# A nanobody on the terminal-loop and helix face of a thioredoxin family protein

The surface covered here is a mixed patch: two helical stretches, the loop that follows the first of them, and the very start of the chain. It offers greasy side chains, basic ones, histidines and exposed backbone. It belongs to a thioredoxin family protein from Synechococcales, and the binder is a nanobody. Every structure and every binding outcome on this page is the output of a structure prediction model, not a laboratory measurement.

Target sequence: MRVVQLTLYSRVGCCLCKGLEDKLRDISWQKIHPQLDFSVKNIDGFEVTDDERARFSMEVPVLTLHSTKGSLVELPRVSPRLRGKDLAIWLHKQIQMNIERVN

Starting binder sequence: EVQLVESGGGLVQAGGSLRLFCAASGFTVSDYVMAWLRQAPGKRREWVALINVLDLTIYADSVKDRFTISRDNAKNTVSLQMNSLKPEDTAIYFCARFLDGPLDLWGQGTQVTVSS

Here is the predicted structure of the unmutated complex.
Amino acid sequence: MRVVQLTLYSRVGCCLCKGLEDKLRDISWQKIHPQLDFSVKNIDGFEVTDDERARFSMEVPVLTLHSTKGSLVELPRVSPRLRGKDLAIWLHKQIQMNIERVN
Amino acid sequence: EVQLVESGGGLVQAGGSLRLFCAASGFTVSDYVMAWLRQAPGKRREWVALINVLDLTIYADSVKDRFTISRDNAKNTVSLQMNSLKPEDTAIYFCARFLDGPLDLWGQGTQVTVSS
């Protein structure tokens, strides 16, 4: 099965970024999507390329999906009220629409 | 003493349907991510379908819209409804469980043969 990379682009001091990070870390990924890897990138750090910074810097928090054979896909903005089970269901739908259904 | 036992395989004509069953003992299927895998002669084992603890499903592209994975918590079983079967669906089908990421348990498999 495909490994799915879920990446949160974040900035230090951004409350919305931290709130979303905490919600995503609370999801038991092994029970929802066993082939999903979640990571956080600091938009101002060295691990972010100049191209990524140019695309996402003014938009943080930004969630992206990437698989080994697919292009990087920017997800819609996550509602501040979306959390827990509902957030997991929403993410599953995003993966289905953008990664598992891509031909 | 945990165990998975597949059943429901057989010979079917192309375009036909078949339903596979996976009976679990020693654990509750609704607590785990459950999957169907298949292996055709001379080929690597491939993923077919997955159902997670929230009943959300993932399908391989080759079976999408033709196969449906489901779970019956009262019977502690997982099923695979296979419609519009093709000769390339011929394989041994295995039921499997994920434990904390990787697969840790699978059954002996059940043979599905689709003739033209």

Residues are numbered sequentially along each chain, not by an antibody scheme.

In the starting design, CDR2 supplies much of the interface. The binder's Asn52 side chain hydrogen-bonds to the target's Ile32 backbone, while Val53 pairs backbone to backbone with Lys31. Leu54 sits against Ile32 and Lys85, and Leu56 against Ile89 and His92. The Thr57 backbone hydrogen-bonds to His92. Around this loop, binder Asp31 (CDR1) bonds to Lys31 through its backbone, Val33 (CDR1) touches Lys31 and Pro34, Trp47 (framework) covers Met1, and Asp61 (framework) forms a salt bridge with Arg2. Phe98, in CDR3, rests on Pro34.

## Leu50 to Val, Ile58 to Gln

Both positions are in CDR2. Leu50 packs against the target's Pro34, and Ile58 against His92 and Glu100. Following these mutations, this binder is predicted to bind the target about as tightly as the best design so far, which stays unchanged. Val50 now meets Met1 instead of Pro34, while Gln58 hydrogen-bonds to His33 and keeps its contact with His92. Polar contacts probably make up for the lost greasy ones.

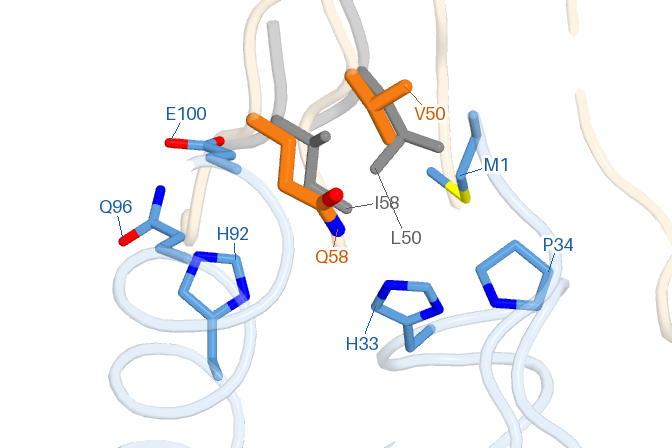
Close-up of Leu50 to Val and Ile58 to Gln, with the old side chains in gray, the new ones in orange and target residues including Met1, His33, Pro34 and His92 in blue. Here and below, any dashes link polar atoms that lie close in one sampled model; only those that persist from model to model count as bonds in the text.

## Leu54 to Glu, Thr57 to Tyr

Leu54 packs against Ile32 and Lys85; Thr57 offers its backbone to His92. The Leu54 to Glu and Thr57 to Tyr substitution is predicted to reduce affinity for the target severely, so neither mutation is kept. The model finds no reliable placement for the new side chains. An acid is a poor substitute for leucine against Ile32, which may contribute, although the two effects cannot be separated.

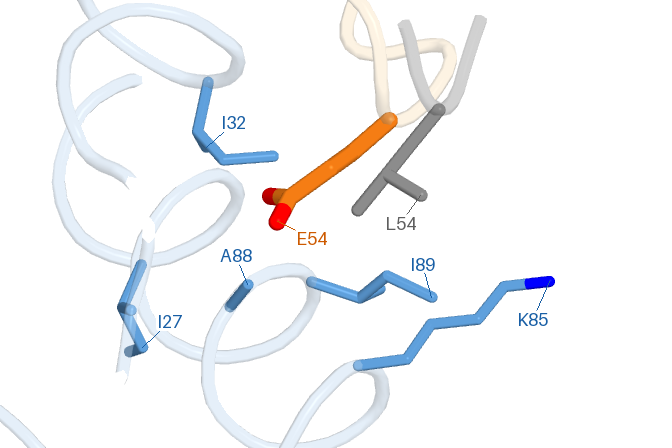
Close-up of Leu54 to Glu, laid onto the earlier design's pose, with target residues Ile32, Lys85, Ala88 and Ile89.

## Leu54 to Val, Leu56 to Tyr, Phe98 to Trp

Here Leu54 again faces Ile32 and Lys85, Leu56 faces Ile89 and His92, and Phe98 in CDR3 covers Pro34. According to the structural model, this trio of mutations decreases binding to the target by a wide margin, and the candidate is dropped. None of the three replacements settles into a trustworthy position. All of them change side-chain size at greasy contacts, a plausible but unproven cause.

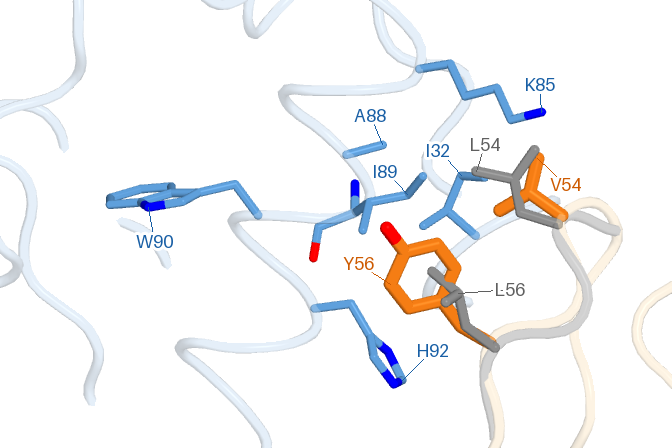
Close-up of Leu56 to Tyr and Leu54 to Val, laid onto the earlier design's pose, with target residues Ile32, Lys85, Ile89 and His92.

## Ile58 to Leu, Phe98 to Tyr, Leu99 to Lys

Ile58 packs against His92 and Glu100, and Phe98 against Pro34; Leu99, also in CDR3, has no steady contact. If these mutations are introduced into the binder, binding to the target is expected to improve, and all three are carried forward. Leu58 shifts to Gln96 and Ile99, and Tyr98 spans Pro34 and Gln35. Lys99 still touches nothing steadily. Tyrosine's mix of ring and hydroxyl may suit that proline and glutamine pair, but the gain belongs to the set.

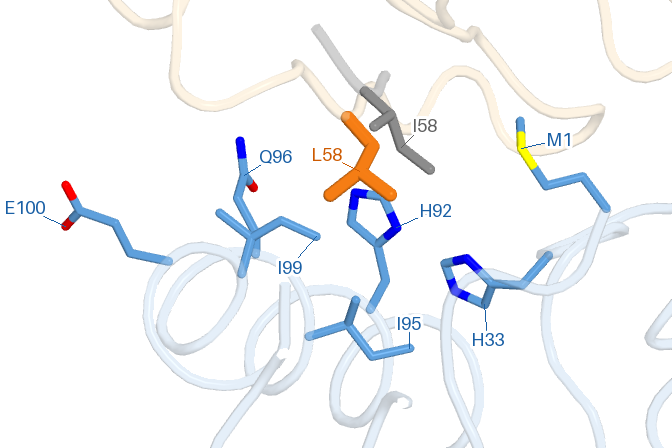
Close-up of Ile58 to Leu, with target residues His92, Gln96, Ile99 and Glu100.

## Leu50 to Val, Tyr59 to Thr

In the best design so far, Leu50 no longer has a steady contact, and Tyr59, in CDR2, only grazes Gln96. Within the binder, this pair of mutations is predicted to increase its affinity for the target, and both are carried forward. Val50 packs against Met1, which Tyr98 now also reaches, and Asp61 regains its salt bridge with Arg2. Thr59 makes only a glancing contact with Glu100. The smaller side chains may let neighboring residues settle closer.

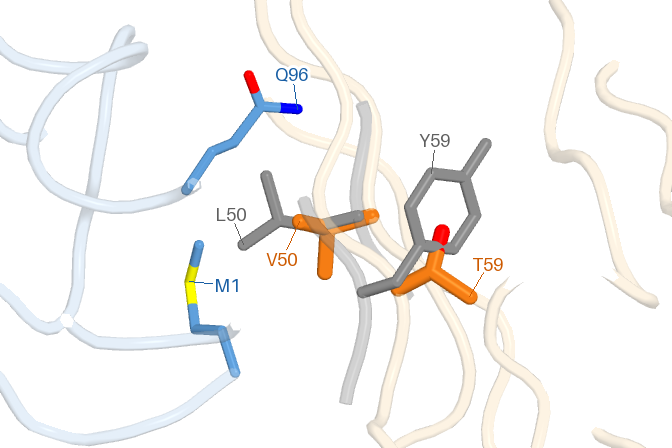
Close-up of Leu50 to Val and Tyr59 to Thr, with target residues Met1 and Gln96.

## Asn52 to Thr, Val53 to Ile

The Asn52 side chain hydrogen-bonds to the Ile32 backbone and packs against that residue. Val53 pairs with Lys31 through the backbone and also packs against it. Following these mutations, this binder is predicted to bind the target far less tightly, and the best design so far stands. The model gives no dependable contacts for Thr52 or Ile53. Both are modest changes in size, so this stretch of CDR2 may tolerate little alteration.

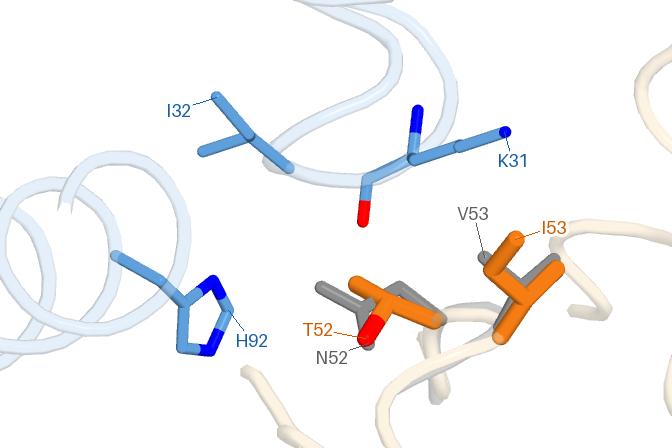
Close-up of Asn52 to Thr and Val53 to Ile, with target residues Lys31, Ile32 and His92.

## Leu54 to Phe, Thr57 to Ile, Leu58 to Tyr

Leu54 holds Ile32 and Lys85, the Thr57 backbone bonds to His92 and Gln96, and Leu58 packs against His92 and Gln96. The combined substitution is predicted to reduce affinity for the target greatly, and it is not kept. Yet the modelled contacts look rich: Phe54 adds Ala88, and Tyr58 reaches Met1, His33, His92, Ile95, Gln96 and Glu100, with hydrogen bonds to His92 and the Ile32 backbone. Ile57 loses the bond to His92, Asp61 its salt bridge with Arg2, and Tyr98 its hold on Met1. These losses may matter, but the contacts alone do not explain so large a drop.

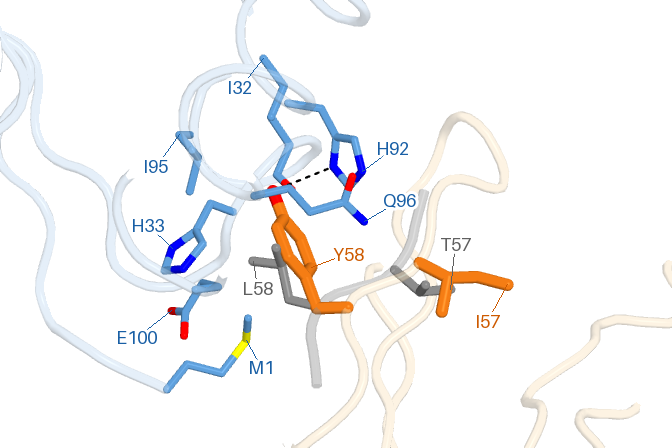
Close-up of Leu58 to Tyr and Thr57 to Ile, with target residues including Met1, Ile32, His33, His92 and Gln96.

## Asn52 to Tyr, Leu58 to Lys, Gly101 to Tyr

Asn52 bonds to the Ile32 backbone, Leu58 packs against His92 and Gln96, and Gly101 in CDR3 bonds to Gln35 through its own backbone. According to the structural model, these mutations decrease binding to the target drastically, and the candidate is set aside. No new side chain has a credible position. Two bulky tyrosines and an added charge are all possible culprits.

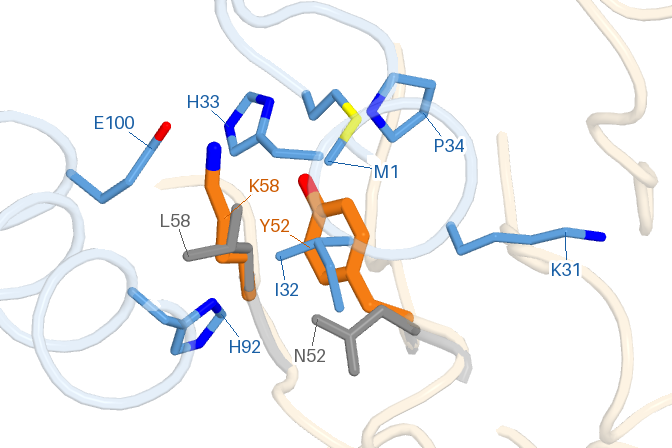
Close-up of Asn52 to Tyr and Leu58 to Lys, laid onto the earlier design's pose, with target residues including Lys31, Ile32, His33 and His92.

## Asp31 to Gly, Leu56 to Phe, Gly101 to Asn

The backbone of Asp31 bonds to Lys31, Leu56 packs against Ile89 and His92, and the Gly101 backbone bonds to Gln35. If these mutations are introduced into the binder, binding to the target is expected to weaken markedly; none is retained. The new residues cannot be placed with confidence. Phe56 is still greasy, so if it contributes to the loss, its larger size is the likelier problem.

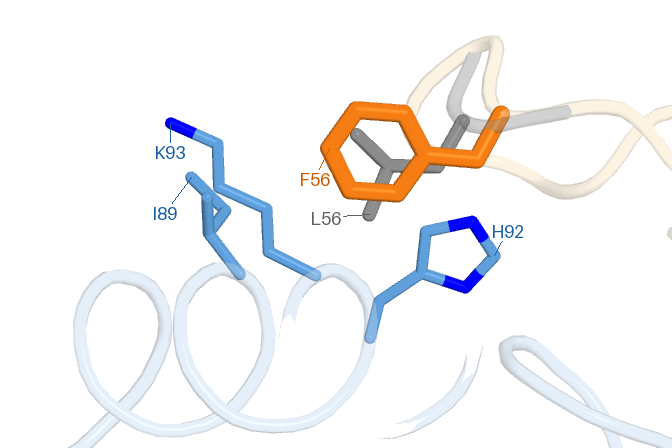
Close-up of Leu56 to Phe, with target residues Ile89, His92 and Lys93.

## Asp31 to Asn, Asn52 to Thr, Leu56 to Arg

The old residues make the contacts already described: Asp31 with Lys31, Asn52 with Ile32, and Leu56 with Ile89 and His92. Within the binder, this triple change is predicted to decrease its affinity for the target heavily, so the best design so far remains. No clear arrangement emerges for the replacements. Arginine brings a charge to a greasy contact and asparagine removes one facing a lysine, both plausibly unfavorable.

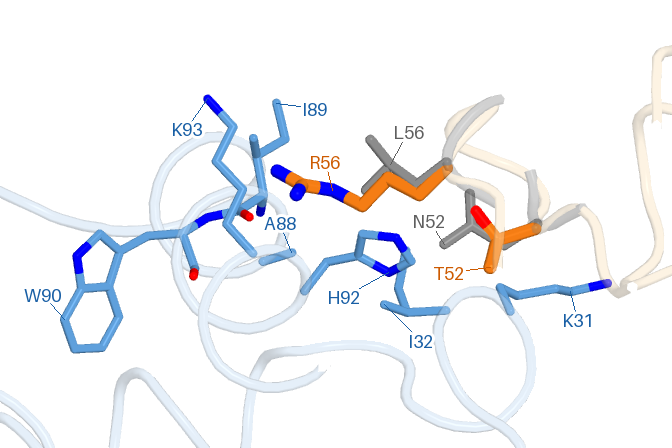
Close-up of Leu56 to Arg and Asn52 to Thr, laid onto the earlier design's pose, with target residues including Lys31, Ile32, Ile89 and His92.

## Leu56 to Pro, Tyr98 to Arg

Leu56 packs against Ile89 and His92, while Tyr98 covers Met1, Pro34 and Gln35. Following these mutations, this binder is predicted to bind the target much less tightly, and both are discarded. Neither new residue is placed reliably. Arg98 gives up the aromatic ring and adds a positive charge near Arg2, a reasonable partial explanation.

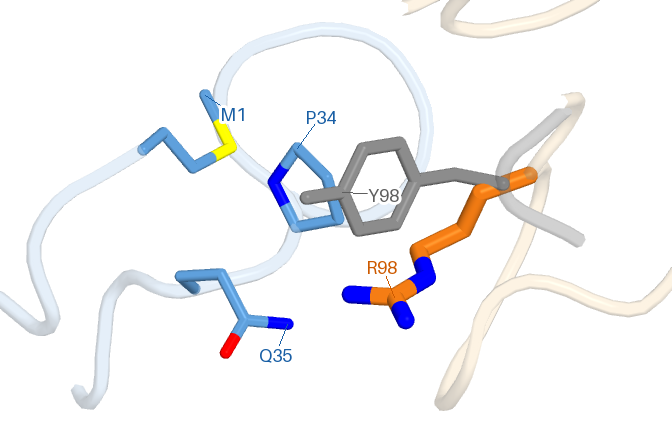
Close-up of Tyr98 to Arg, laid onto the earlier design's pose, with target residues Met1, Pro34 and Gln35.

## Val29 to Phe, Leu58 to Gln

Val29, in CDR1, has no steady contact with the target; Leu58 packs against His92 and Gln96. The Val29 to Phe and Leu58 to Gln substitution is predicted to enhance affinity for the target, and both mutations are carried forward. Phe29 still makes no steady contact. The Gln58 side chain hydrogen-bonds to His33 and to the Arg2 backbone, and packs against Met1. Elsewhere, Asp31 trades its backbone bond for a salt bridge with Lys31, Trp47 adds Arg2, and Tyr98 hydrogen-bonds to the Met1 backbone. An uncharged polar side chain seems well suited to position 58, though Phe29 may help indirectly.

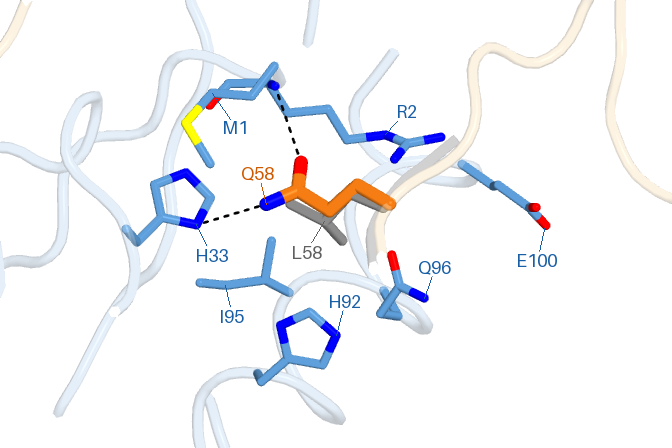
Close-up of Leu58 to Gln, with target residues including Met1, Arg2, His33, His92 and Gln96.

## Asp31 to Trp, Leu56 to Gln

Asp31 now forms a salt bridge with Lys31, and Leu56 packs against Ile89 and His92. According to the structural model, these mutations decrease binding to the target severely, and they are not adopted. The model commits to no position for Trp31 or Gln56. The pair removes a charge partner for Lys31 and a greasy partner for Ile89, and either loss could hurt.

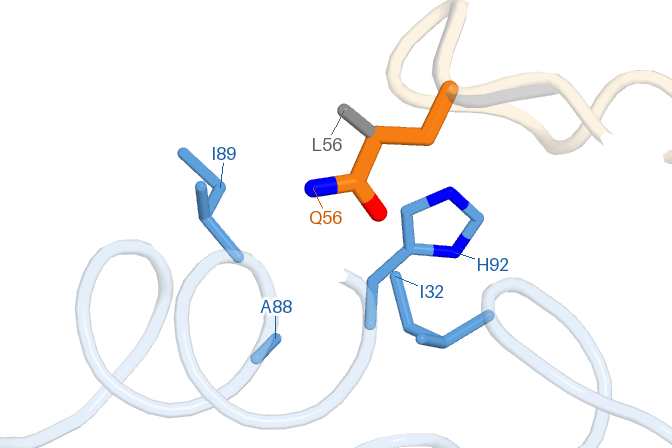
Close-up of Leu56 to Gln, laid onto the earlier design's pose, with target residues Ile32, Ala88, Ile89 and His92.

## Val53 to Trp, Leu56 to His, Gly101 to Phe

Val53 pairs with and packs against Lys31, Leu56 touches Ile89 and His92, and the Gly101 backbone bonds to Gln35. If these mutations are introduced into the binder, binding to the target is expected to weaken dramatically; the candidate goes no further. The replacements have no dependable pose. Large rings at positions 53 and 101 may simply be too bulky.

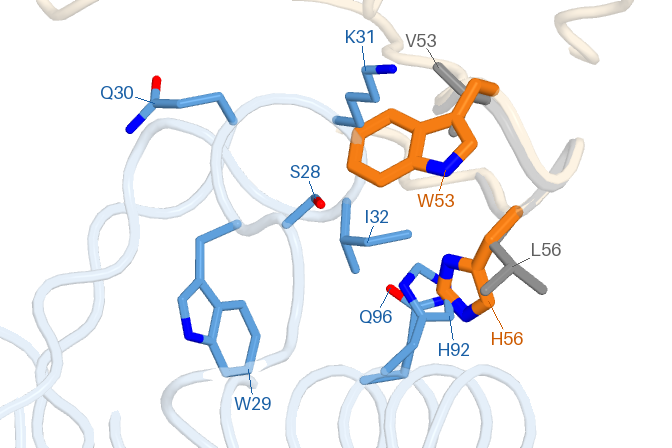
Close-up of Val53 to Trp and Leu56 to His, laid onto the earlier design's pose, with target residues including Trp29, Lys31, Ile32 and His92.

## Val33 to Ile, Asn52 to Thr

Val33, in CDR1, packs against Lys31 and Pro34, beside Asn52 and its bond to the Ile32 backbone. Within the binder, this pair of mutations is predicted to decrease its affinity for the target greatly, and neither is kept. Neither contact can be read with confidence afterward. Thr52 is shorter than asparagine and may not recover its bond, while the part played by Ile33 is unclear.

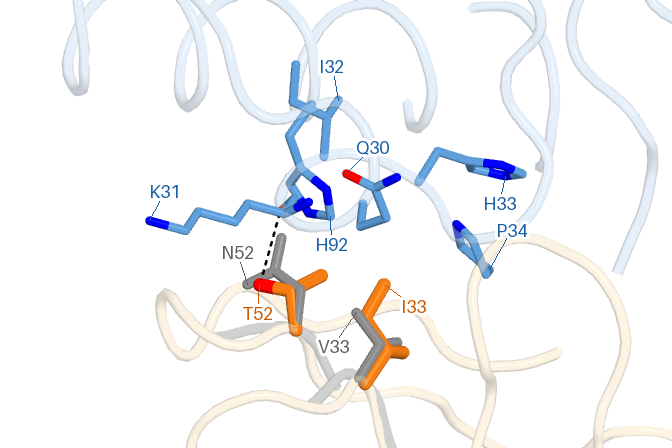
Close-up of Val33 to Ile and Asn52 to Thr, with target residues including Lys31, Ile32, Pro34 and His92.

## Asn52 to His, Tyr98 to Lys

Asn52 bonds to the Ile32 backbone. Tyr98 bonds to the Met1 backbone and packs against Met1, Pro34 and Gln35. Following these mutations, this binder is predicted to bind the target far less tightly, leaving the best design so far in place. No firm contacts are modelled for His52 or Lys98. Lysine lacks the ring that covers Met1 and Pro34, a likely handicap.

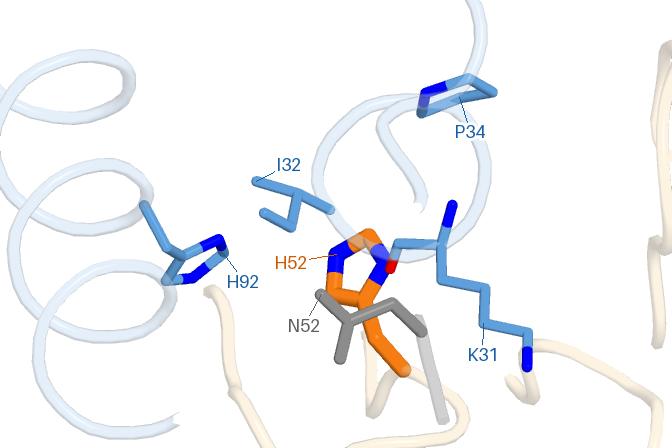
Close-up of Asn52 to His, with target residues Lys31, Ile32, Pro34 and His92.

## Thr57 to Ser, Tyr98 to Leu, Asp100 to Gly

The Thr57 backbone bonds to His92 and Gln96, Tyr98 holds Met1, Pro34 and Gln35, and Asp100 in CDR3 merely brushes Gln30. The combined substitution is predicted to reduce affinity for the target strongly, and all three mutations are dropped. The new residues lack a trustworthy placement. Leu98 is greasy but has neither ring nor hydroxyl, so it cannot reproduce tyrosine's mixed contact.

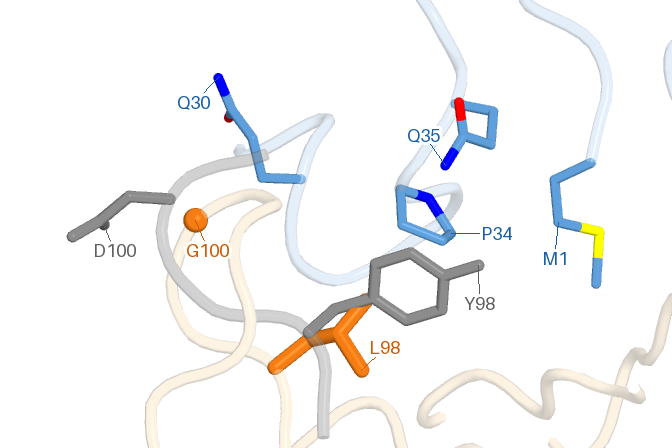
Close-up of Tyr98 to Leu and Asp100 to Gly, with target residues Met1, Gln30, Pro34 and Gln35.

## Val50 to Ile, Val53 to Glu, Thr57 to Lys

Val50 packs against Met1, Val53 pairs with Lys31, and the Thr57 backbone bonds to His92 and Gln96. According to the structural model, these mutations decrease binding to the target profoundly, and the best design so far is unchanged. No replacement is placed with confidence. Glu53 could in principle attract Lys31, so charge alone does not account for the result.

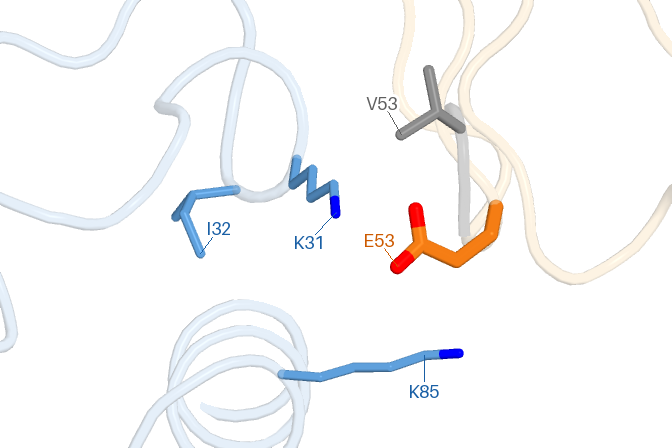
Close-up of Val53 to Glu, with target residues Lys31, Ile32 and Lys85.

## Asp100 to Thr, Gly101 to Asn

Asp100 has only a faint contact with Gln30, while the Gly101 backbone bonds to Gln35. If these mutations are introduced into the binder, binding to the target is expected to weaken, and neither is carried forward. Thr100 lightly touches Gln30, Pro34 and Gln35, but Asn101 has no steady contact. Losing the bond to Gln35 is the most visible cost.

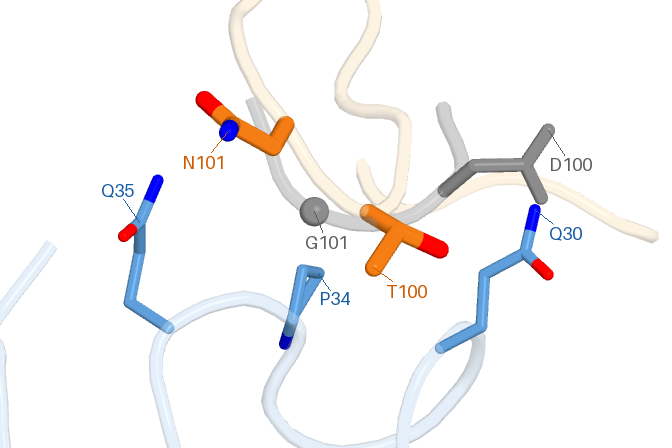
Close-up of Asp100 to Thr and Gly101 to Asn, with target residues Gln30, Pro34 and Gln35.

## The overall best design

The best design overall is the candidate that introduced Phe29 and Gln58. It also carries Val50, Thr59, Tyr98 and Lys99, and is predicted to bind far more tightly than the starting design.

Final binder sequence: EVQLVESGGGLVQAGGSLRLFCAASGFTFSDYVMAWLRQAPGKRREWVAVINVLDLTQTADSVKDRFTISRDNAKNTVSLQMNSLKPEDTAIYFCARYKDGPLDLWGQGTQVTVSS

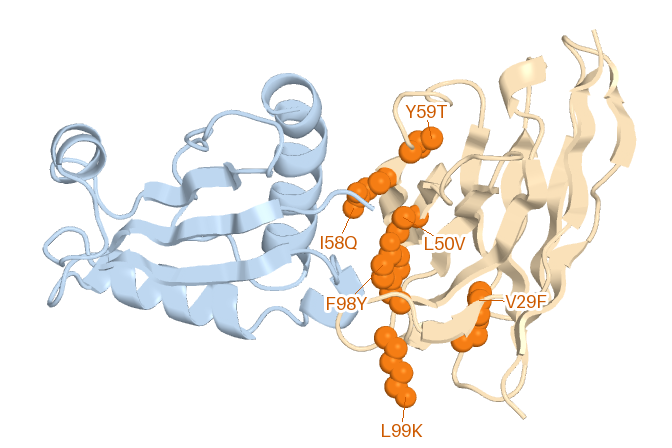
The whole final complex, with the target in pale blue, the binder in pale orange and the side chains that differ from the start as orange spheres.

## What this target wants from a binder

Every candidate combined mutations, so these lessons are what the predictions favor, not isolated effects.

The core is CDR2. The predictions favor keeping Asn52 for the Ile32 backbone, Val53 for Lys31, and leucine at both 54 and 56 for the greasy surface around Ile32, Ile89 and His92. Polar, charged and aromatic replacements at 54 and 56 all occur in failed combinations, as do valine at 54 and proline at 56. Thr57 works through its backbone, yet every combination that changes it also fails.

Position 58 is more adaptable. Leucine and then glutamine appear in improved designs, with glutamine reaching His33 and the Arg2 backbone; lysine and tyrosine appear only in losing sets. A small valine at 50 suits Met1.

At the edges, an acid at 31 can pair with Lys31, and Asp61 with Arg2. Tyrosine at 98 is favored for Met1, Pro34 and Gln35 over the basic residues or leucine tried there. Gly101 is best left alone, since its backbone reaches Gln35 and every replacement accompanies a loss. Phe29 and Lys99 travel with improvements but touch nothing steadily, so their value remains open.

Above all, a fuller set of modelled contacts does not guarantee stronger predicted binding, as the candidate with Phe54, Ile57 and Tyr58 shows.